Interviewer: What chemical problem does this site pose?

Designer: The target, a DUF4037 domain-containing protein from Actinomycetes, mixes aromatic rings and other nonpolar groups with arginines and acids. A minibinder must cover the greasy parts while accommodating the charges. Every structure and binding verdict here is computed, not measured.

Interviewer: The target sequence is: MDRGTDVPDDAATGIPLSRAFFDDVVAPLLSASLPRLRFGAGRLGTGSDVLGFDDDVSRDHDWGLRLSLFVPADAVGDVSALLDDDLPDTFRGLPTRFAFTGESLVRHHVEVTSVREFAVARLGFDPRDGIDVHDWLSVSGQAALEVTAGAVFADPTGELGAVRRALAWYPDDLWRYVLASDWERIAQELPLMARAAEVGDDIGARIIAARLSQIAMHLAFLLERTWPPYAKWFGSAFACLPNAGPVGGSIAAVLDARNLATRHRGLDDALQFLLDRQNALGLTSVETALVPFWDRPHLHPDPAIATRLLEGIADPEVRRLPRGRGSIEQRTDNVAVLTDPAARRASVRDPD

The starting binder is: GETKSLTYIVNAGEADFVTGFLKNMISDSDDDPVEITDGTDDDGNPVRDLRITTKRDVFDIKMVFEKVDPDDDFLRRANVTITKN

Residues numbered up to 85 are the binder's, and higher ones the target's. Take Ile9Val with Phe74Asp. Ile9 rests on Thr307, Leu310 and Glu311, and Phe74 on Arg320. Is this mutant an improvement?

Designer: No, it is predicted to be on par, so the start stands. Val9 loses Thr307 but makes a backbone hydrogen bond to Arg323, and Asp74 still meets Arg320. Gains and losses may cancel.

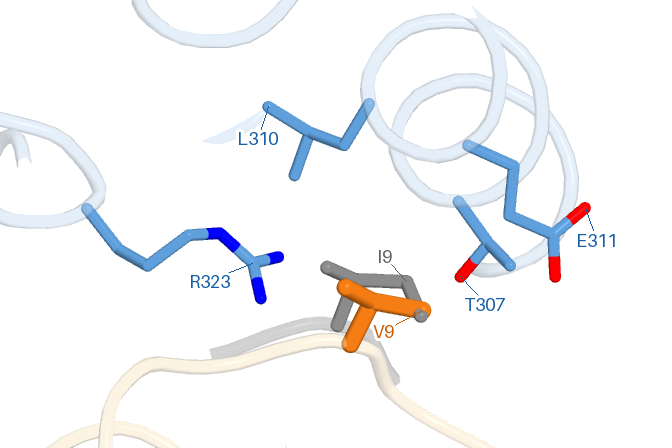
Ile9Val near Thr307, Leu310, Glu311 and Arg323, with the old side chain gray, the new orange and target residues blue. Here and below, any dashes link polar atoms that lie close in one sampled model; the description keeps to bonds found in a majority of the models.

Interviewer: Phe21, in the first helix, lies against Glu184, Ala187 and Gln188. What does Phe21Tyr do?

Designer: Predicted binding holds steady, so Phe21 stays. Tyrosine keeps Ala187 and Gln188, loses Glu184 and finds no steady partner for its hydroxyl.

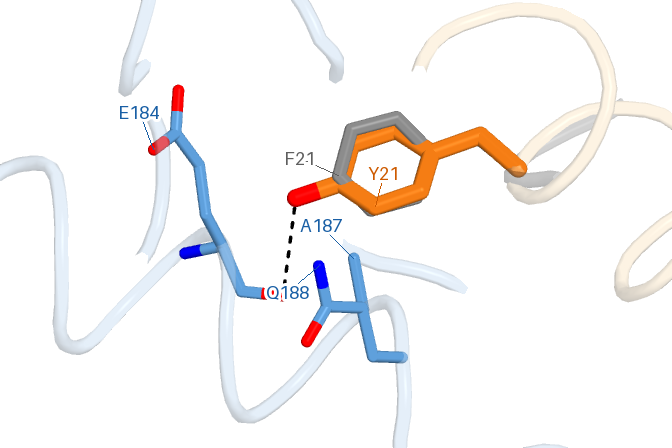
Phe21Tyr beside Glu184, Ala187 and Gln188.

Interviewer: Consider Val10Ala with Phe74Tyr. Val10 grazes Arg323, and Phe74 leans on Arg320. Would this bind less well?

Designer: No, it is predicted to bind better and becomes the best design so far. Tyr74 adds a hydrogen bond to Arg320's backbone, while Ala10 has no lasting contact and Asn11 loses its hydrogen bonds to the target. Either change could be responsible.

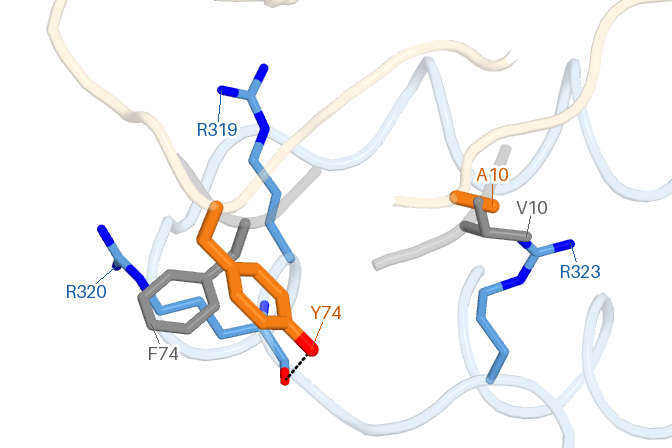
Phe74Tyr and Val10Ala with Arg319, Arg320 and Arg323.

Interviewer: Would Ala10Leu, at that noncontacting strand position, disrupt binding?

Designer: Yes, severely in the prediction, so Ala10 stays. Leucine only brushes Arg323, and Arg56 comes near the like-charged Arg296. The contacts hardly explain so large a loss; perhaps the bulk unsettles the strand.

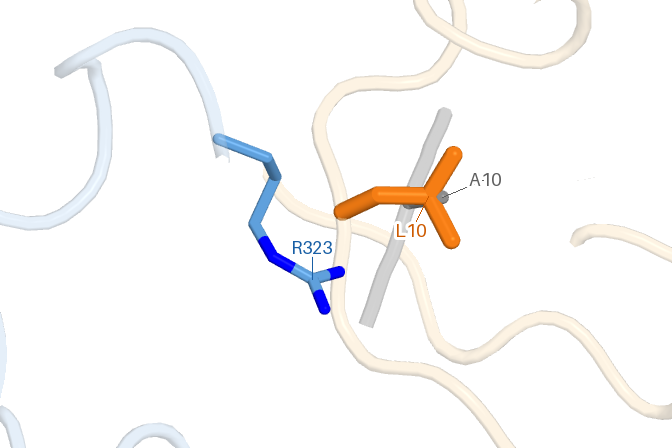
Ala10Leu near Arg323.

Interviewer: Lys4 and Lys84 both lie against Trp294, and Lys84 forms a salt bridge with Asp295. Could Lys4Gln with Lys84Thr boost binding?

Designer: No, predicted binding falls sharply, and both lysines stay. The replacements still touch Trp294, but the bridge goes and the binder shifts, losing the Glu2 and Thr7 hydrogen bonds. Long, positive side chains may anchor this edge, though their roles can't be separated.

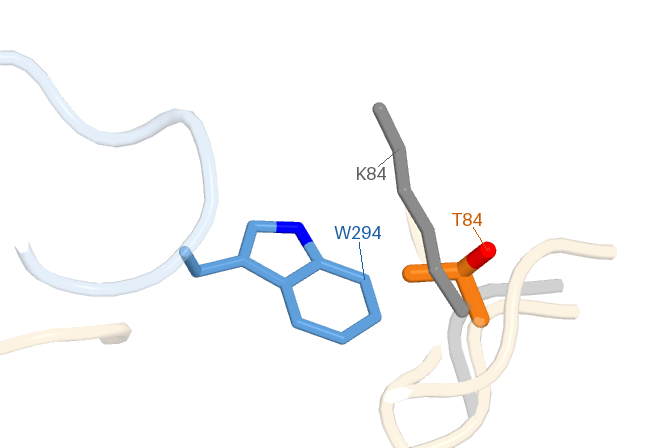
Lys84Thr beside Trp294, with the old binder overlaid on the new pose.

Interviewer: Asn24 sits on Pro191. Does Asn24Asp improve on the best design so far?

Designer: No, it is a predicted step backward and is dropped. Aspartate keeps that contact, but a charge may be costly against a nonpolar proline.

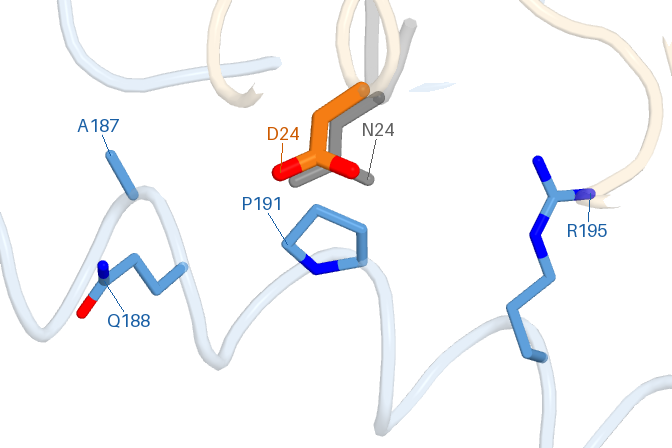
Asn24Asp among Ala187, Gln188, Pro191 and Arg195.

Interviewer: Tyr8 rests on Pro303, as Asn24 does on Pro191. What do Tyr8Leu and Asn24Arg do together?

Designer: They greatly weaken modelled binding, and neither is kept. Leu8 still meets Pro303, but Arg24 moves to Gln188, and the first strand loses Thr7's hydrogen bond and Ile9's contact with Leu310. Either change might dislodge it.

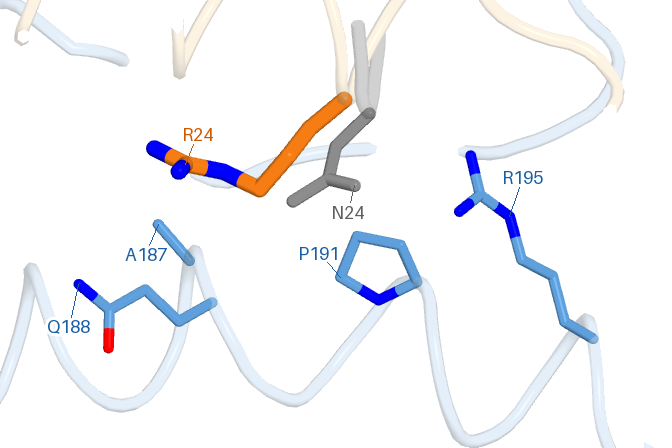
Asn24Arg among Ala187, Gln188, Pro191 and Arg195.

Interviewer: Phe21 still touches Glu184, Ala187 and Gln188. Would Phe21Leu bind less well?

Designer: No, it is expected to bind better and is carried forward. Leucine only skims Ala187 and Gln188, yet Asn24 gains a hydrogen bond to Ala187's backbone and Met25 reaches Pro303. A smaller side chain may let the helix settle better than either ring does.

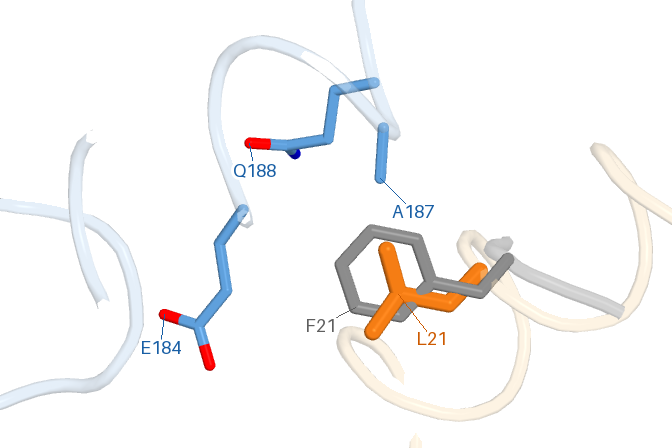
Phe21Leu beside Glu184, Ala187 and Gln188.

Interviewer: On the same helix, Phe17 contacts Glu184, Arg323 and Gly324. Would Phe17Met disrupt binding?

Designer: Yes, predicted binding suffers, so Phe17 stays. Methionine retains only Arg323. A broad, rigid ring probably spans this patch better than a flexible chain.

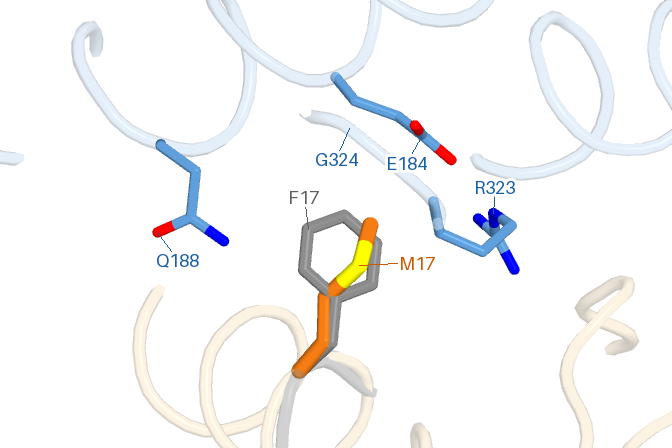
Phe17Met with Glu184, Gln188, Arg323 and Gly324.

Interviewer: Ile9 touches Thr307, Leu310 and Glu311, with a backbone bond to Arg323, and Leu75 lies along Arg319. Could Ile9Leu with Leu75Ser boost binding?

Designer: No, the prediction is weaker binding, and both are discarded. Leu9 loses Thr307, and Ser75 scarcely reaches Arg319. Reduced packing at either position could explain it.

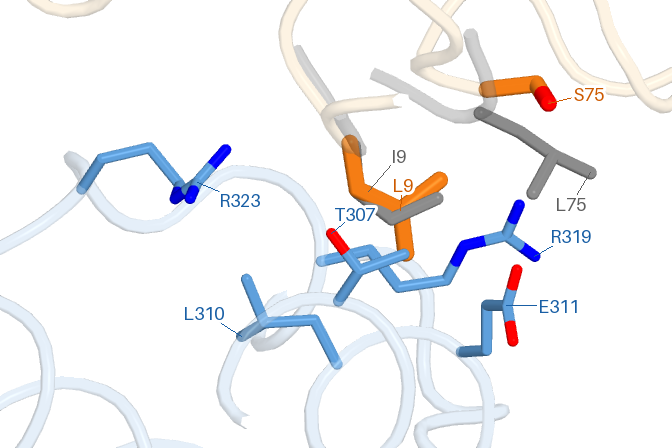
Ile9Leu and Leu75Ser with Thr307, Leu310, Glu311, Arg319 and Arg323.

Interviewer: Arg56 now has no steady contact, and Leu75 meets Arg319. Is Arg56Lys with Leu75Phe an improvement?

Designer: Yes, a predicted improvement, making this the best design so far. Lys56 stays clear of the target, Phe75 lies against Arg319, and Arg77 regains a salt bridge with Glu311. Aromatic faces suit arginine's flat, charged tip, which may help, but the changes aren't tested separately.

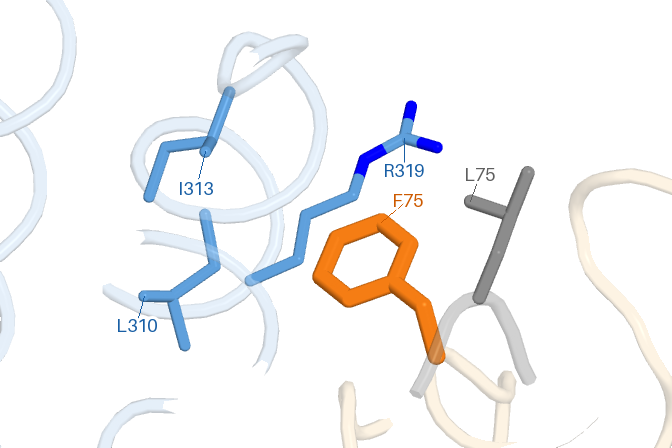
Leu75Phe near Leu310, Ile313 and Arg319.

Interviewer: What does Tyr8Phe do, where the tyrosine rests on Pro303?

Designer: Nothing notable to computed binding, so Tyr8 remains. Phenylalanine keeps the contact, suggesting the hydroxyl is dispensable.

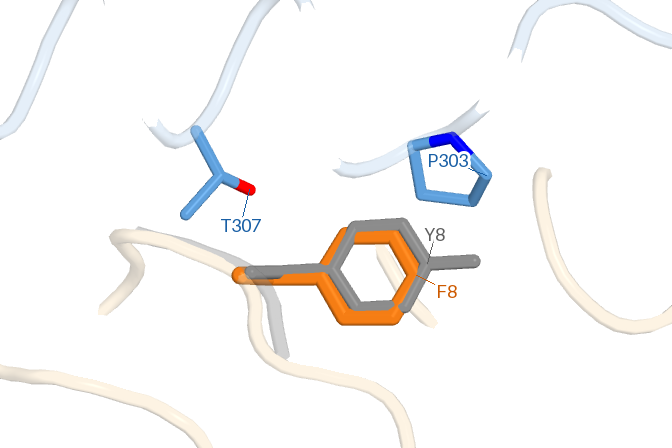
Tyr8Phe beside Pro303 and Thr307.

Interviewer: Glu2 touches and hydrogen-bonds to Trp294. Ile26 meets Phe293, and its backbone bonds to Arg296. Would Glu2Pro with Ile26Thr bind less well?

Designer: No, about as well by prediction, and neither is adopted. Pro2 keeps the packing without the hydrogen bond, Thr26 preserves both contacts, and Ser27 adds a backbone bond to Arg296. Backbone bonds can survive a side-chain swap, which may explain some of the tolerance.

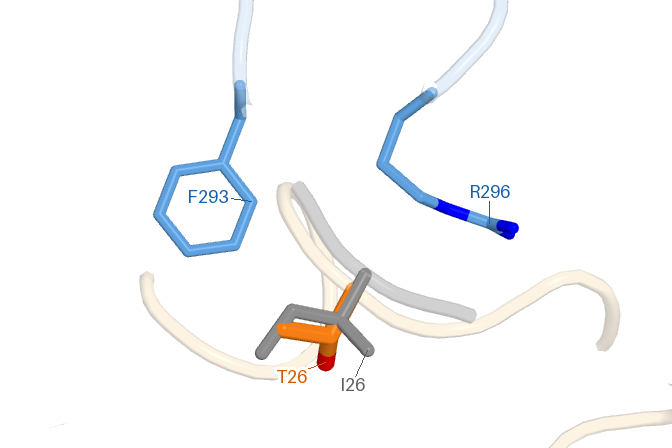
Ile26Thr beside Phe293 and Arg296.

Interviewer: Would Asn24Glu disrupt binding, with the asparagine still against Pro191?

Designer: Yes, modelled binding weakens, and Asn24 stays. Glutamate keeps Pro191 and even forms a salt bridge with Arg195. That pairing may not repay the cost of stripping water from the charge, consistent with aspartate's loss.

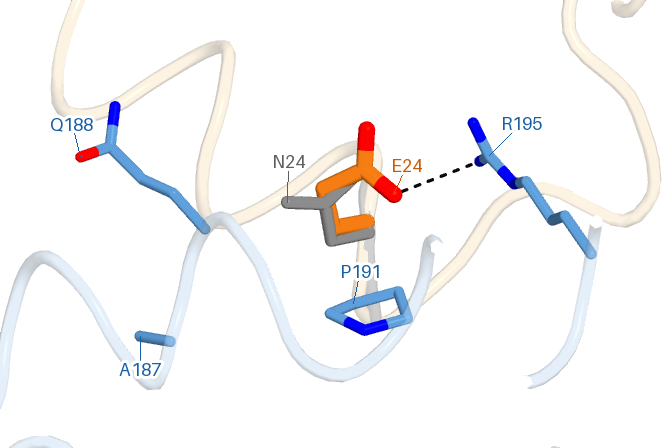
Asn24Glu among Ala187, Gln188, Pro191 and Arg195.

Interviewer: Lys23 grazes Arg195, and Ile82 lies against Phe293 and Trp294. Could Lys23Tyr with Ile82Leu boost binding?

Designer: No, it is expected to stay level, so neither is kept. Tyr23 makes no steady contact, while Leu82 covers both rings. Either branched, nonpolar side chain seems adequate there.

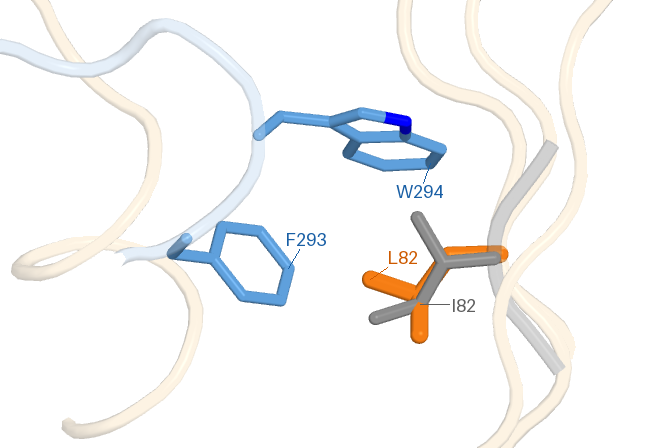
Ile82Leu against Phe293 and Trp294.

Interviewer: Phe59 meets Trp294, and Phe75 meets Arg319. Is Phe59Tyr with Phe75Lys an improvement?

Designer: No, it is a large predicted setback, and both are dropped. Tyr59 still touches Trp294, but Lys75 loses hold of the target. Repulsion from Arg319 is plausible, though the added hydroxyl at 59 could also cost something.

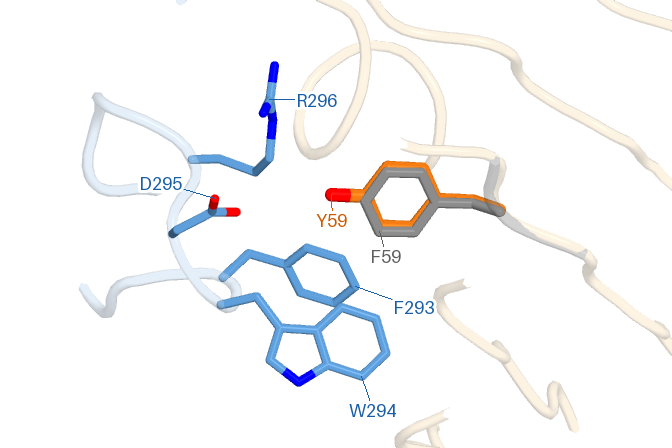
Phe59Tyr with Phe293, Trp294, Asp295 and Arg296.

Interviewer: Phe59 rests on Trp294, and Tyr74 on Arg320. What does Phe59Leu with Tyr74Phe do?

Designer: Predicted binding holds steady, and the best design so far stands. Both replacements keep their partners, although Asp28 and Lys84 lose salt bridges and Asp57 gains one. Nonpolar contact seems to suffice here, which casts doubt on Tyr74's hydroxyl as the source of the earlier gain.

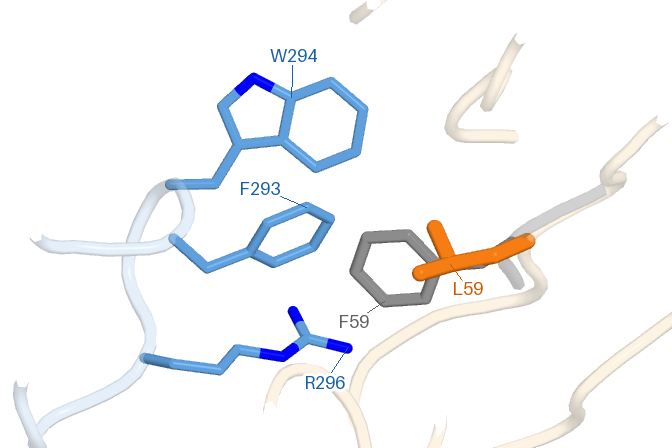
Phe59Leu with Phe293, Trp294 and Arg296.

Interviewer: Which design is best overall?

Designer: The one carrying Val10Ala, Phe21Leu, Arg56Lys, Phe74Tyr and Leu75Phe. It is predicted to bind far better than the start, with a confidently modelled interface. Its sequence is: GETKSLTYIANAGEADFVTGLLKNMISDSDDDPVEITDGTDDDGNPVRDLRITTKKDVFDIKMVFEKVDPDDDYFRRANVTITKN

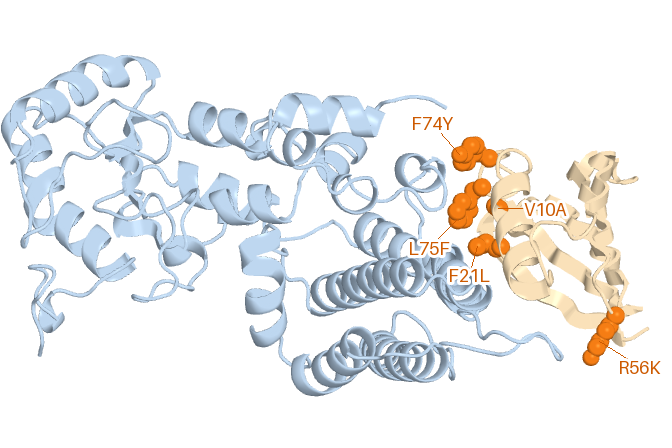
The whole final complex, with the target pale blue, the binder pale orange and side chains that differ from the start as orange spheres.

Interviewer: What does this target want from a binder?

Designer: The predictions favor nonpolar cover for the target's Phe293 and Trp294, supplied by Met25, Ile26, Phe59 and Ile82, with Lys4 and Lys84 alongside and Lys84 pairing with Asp295. The first strand holds the target's helix through a ring at 8, Ile9 and Thr7's backbone. The binder's helix does best with an aromatic ring at 17, leucine at 21 and neutral asparagine at 24. Rings at 74 and 75 suit the target's Arg320 and Arg319, with Asp69 and Asp72 supplying opposite charge.

The predictions disfavor leucine's bulk at 10, methionine at 17 and acids at 24, even when a salt bridge forms. Less certainly, since the evidence comes from paired changes, avoid arginine at 24, serine or lysine at 75, and replacing both lysines beside Trp294.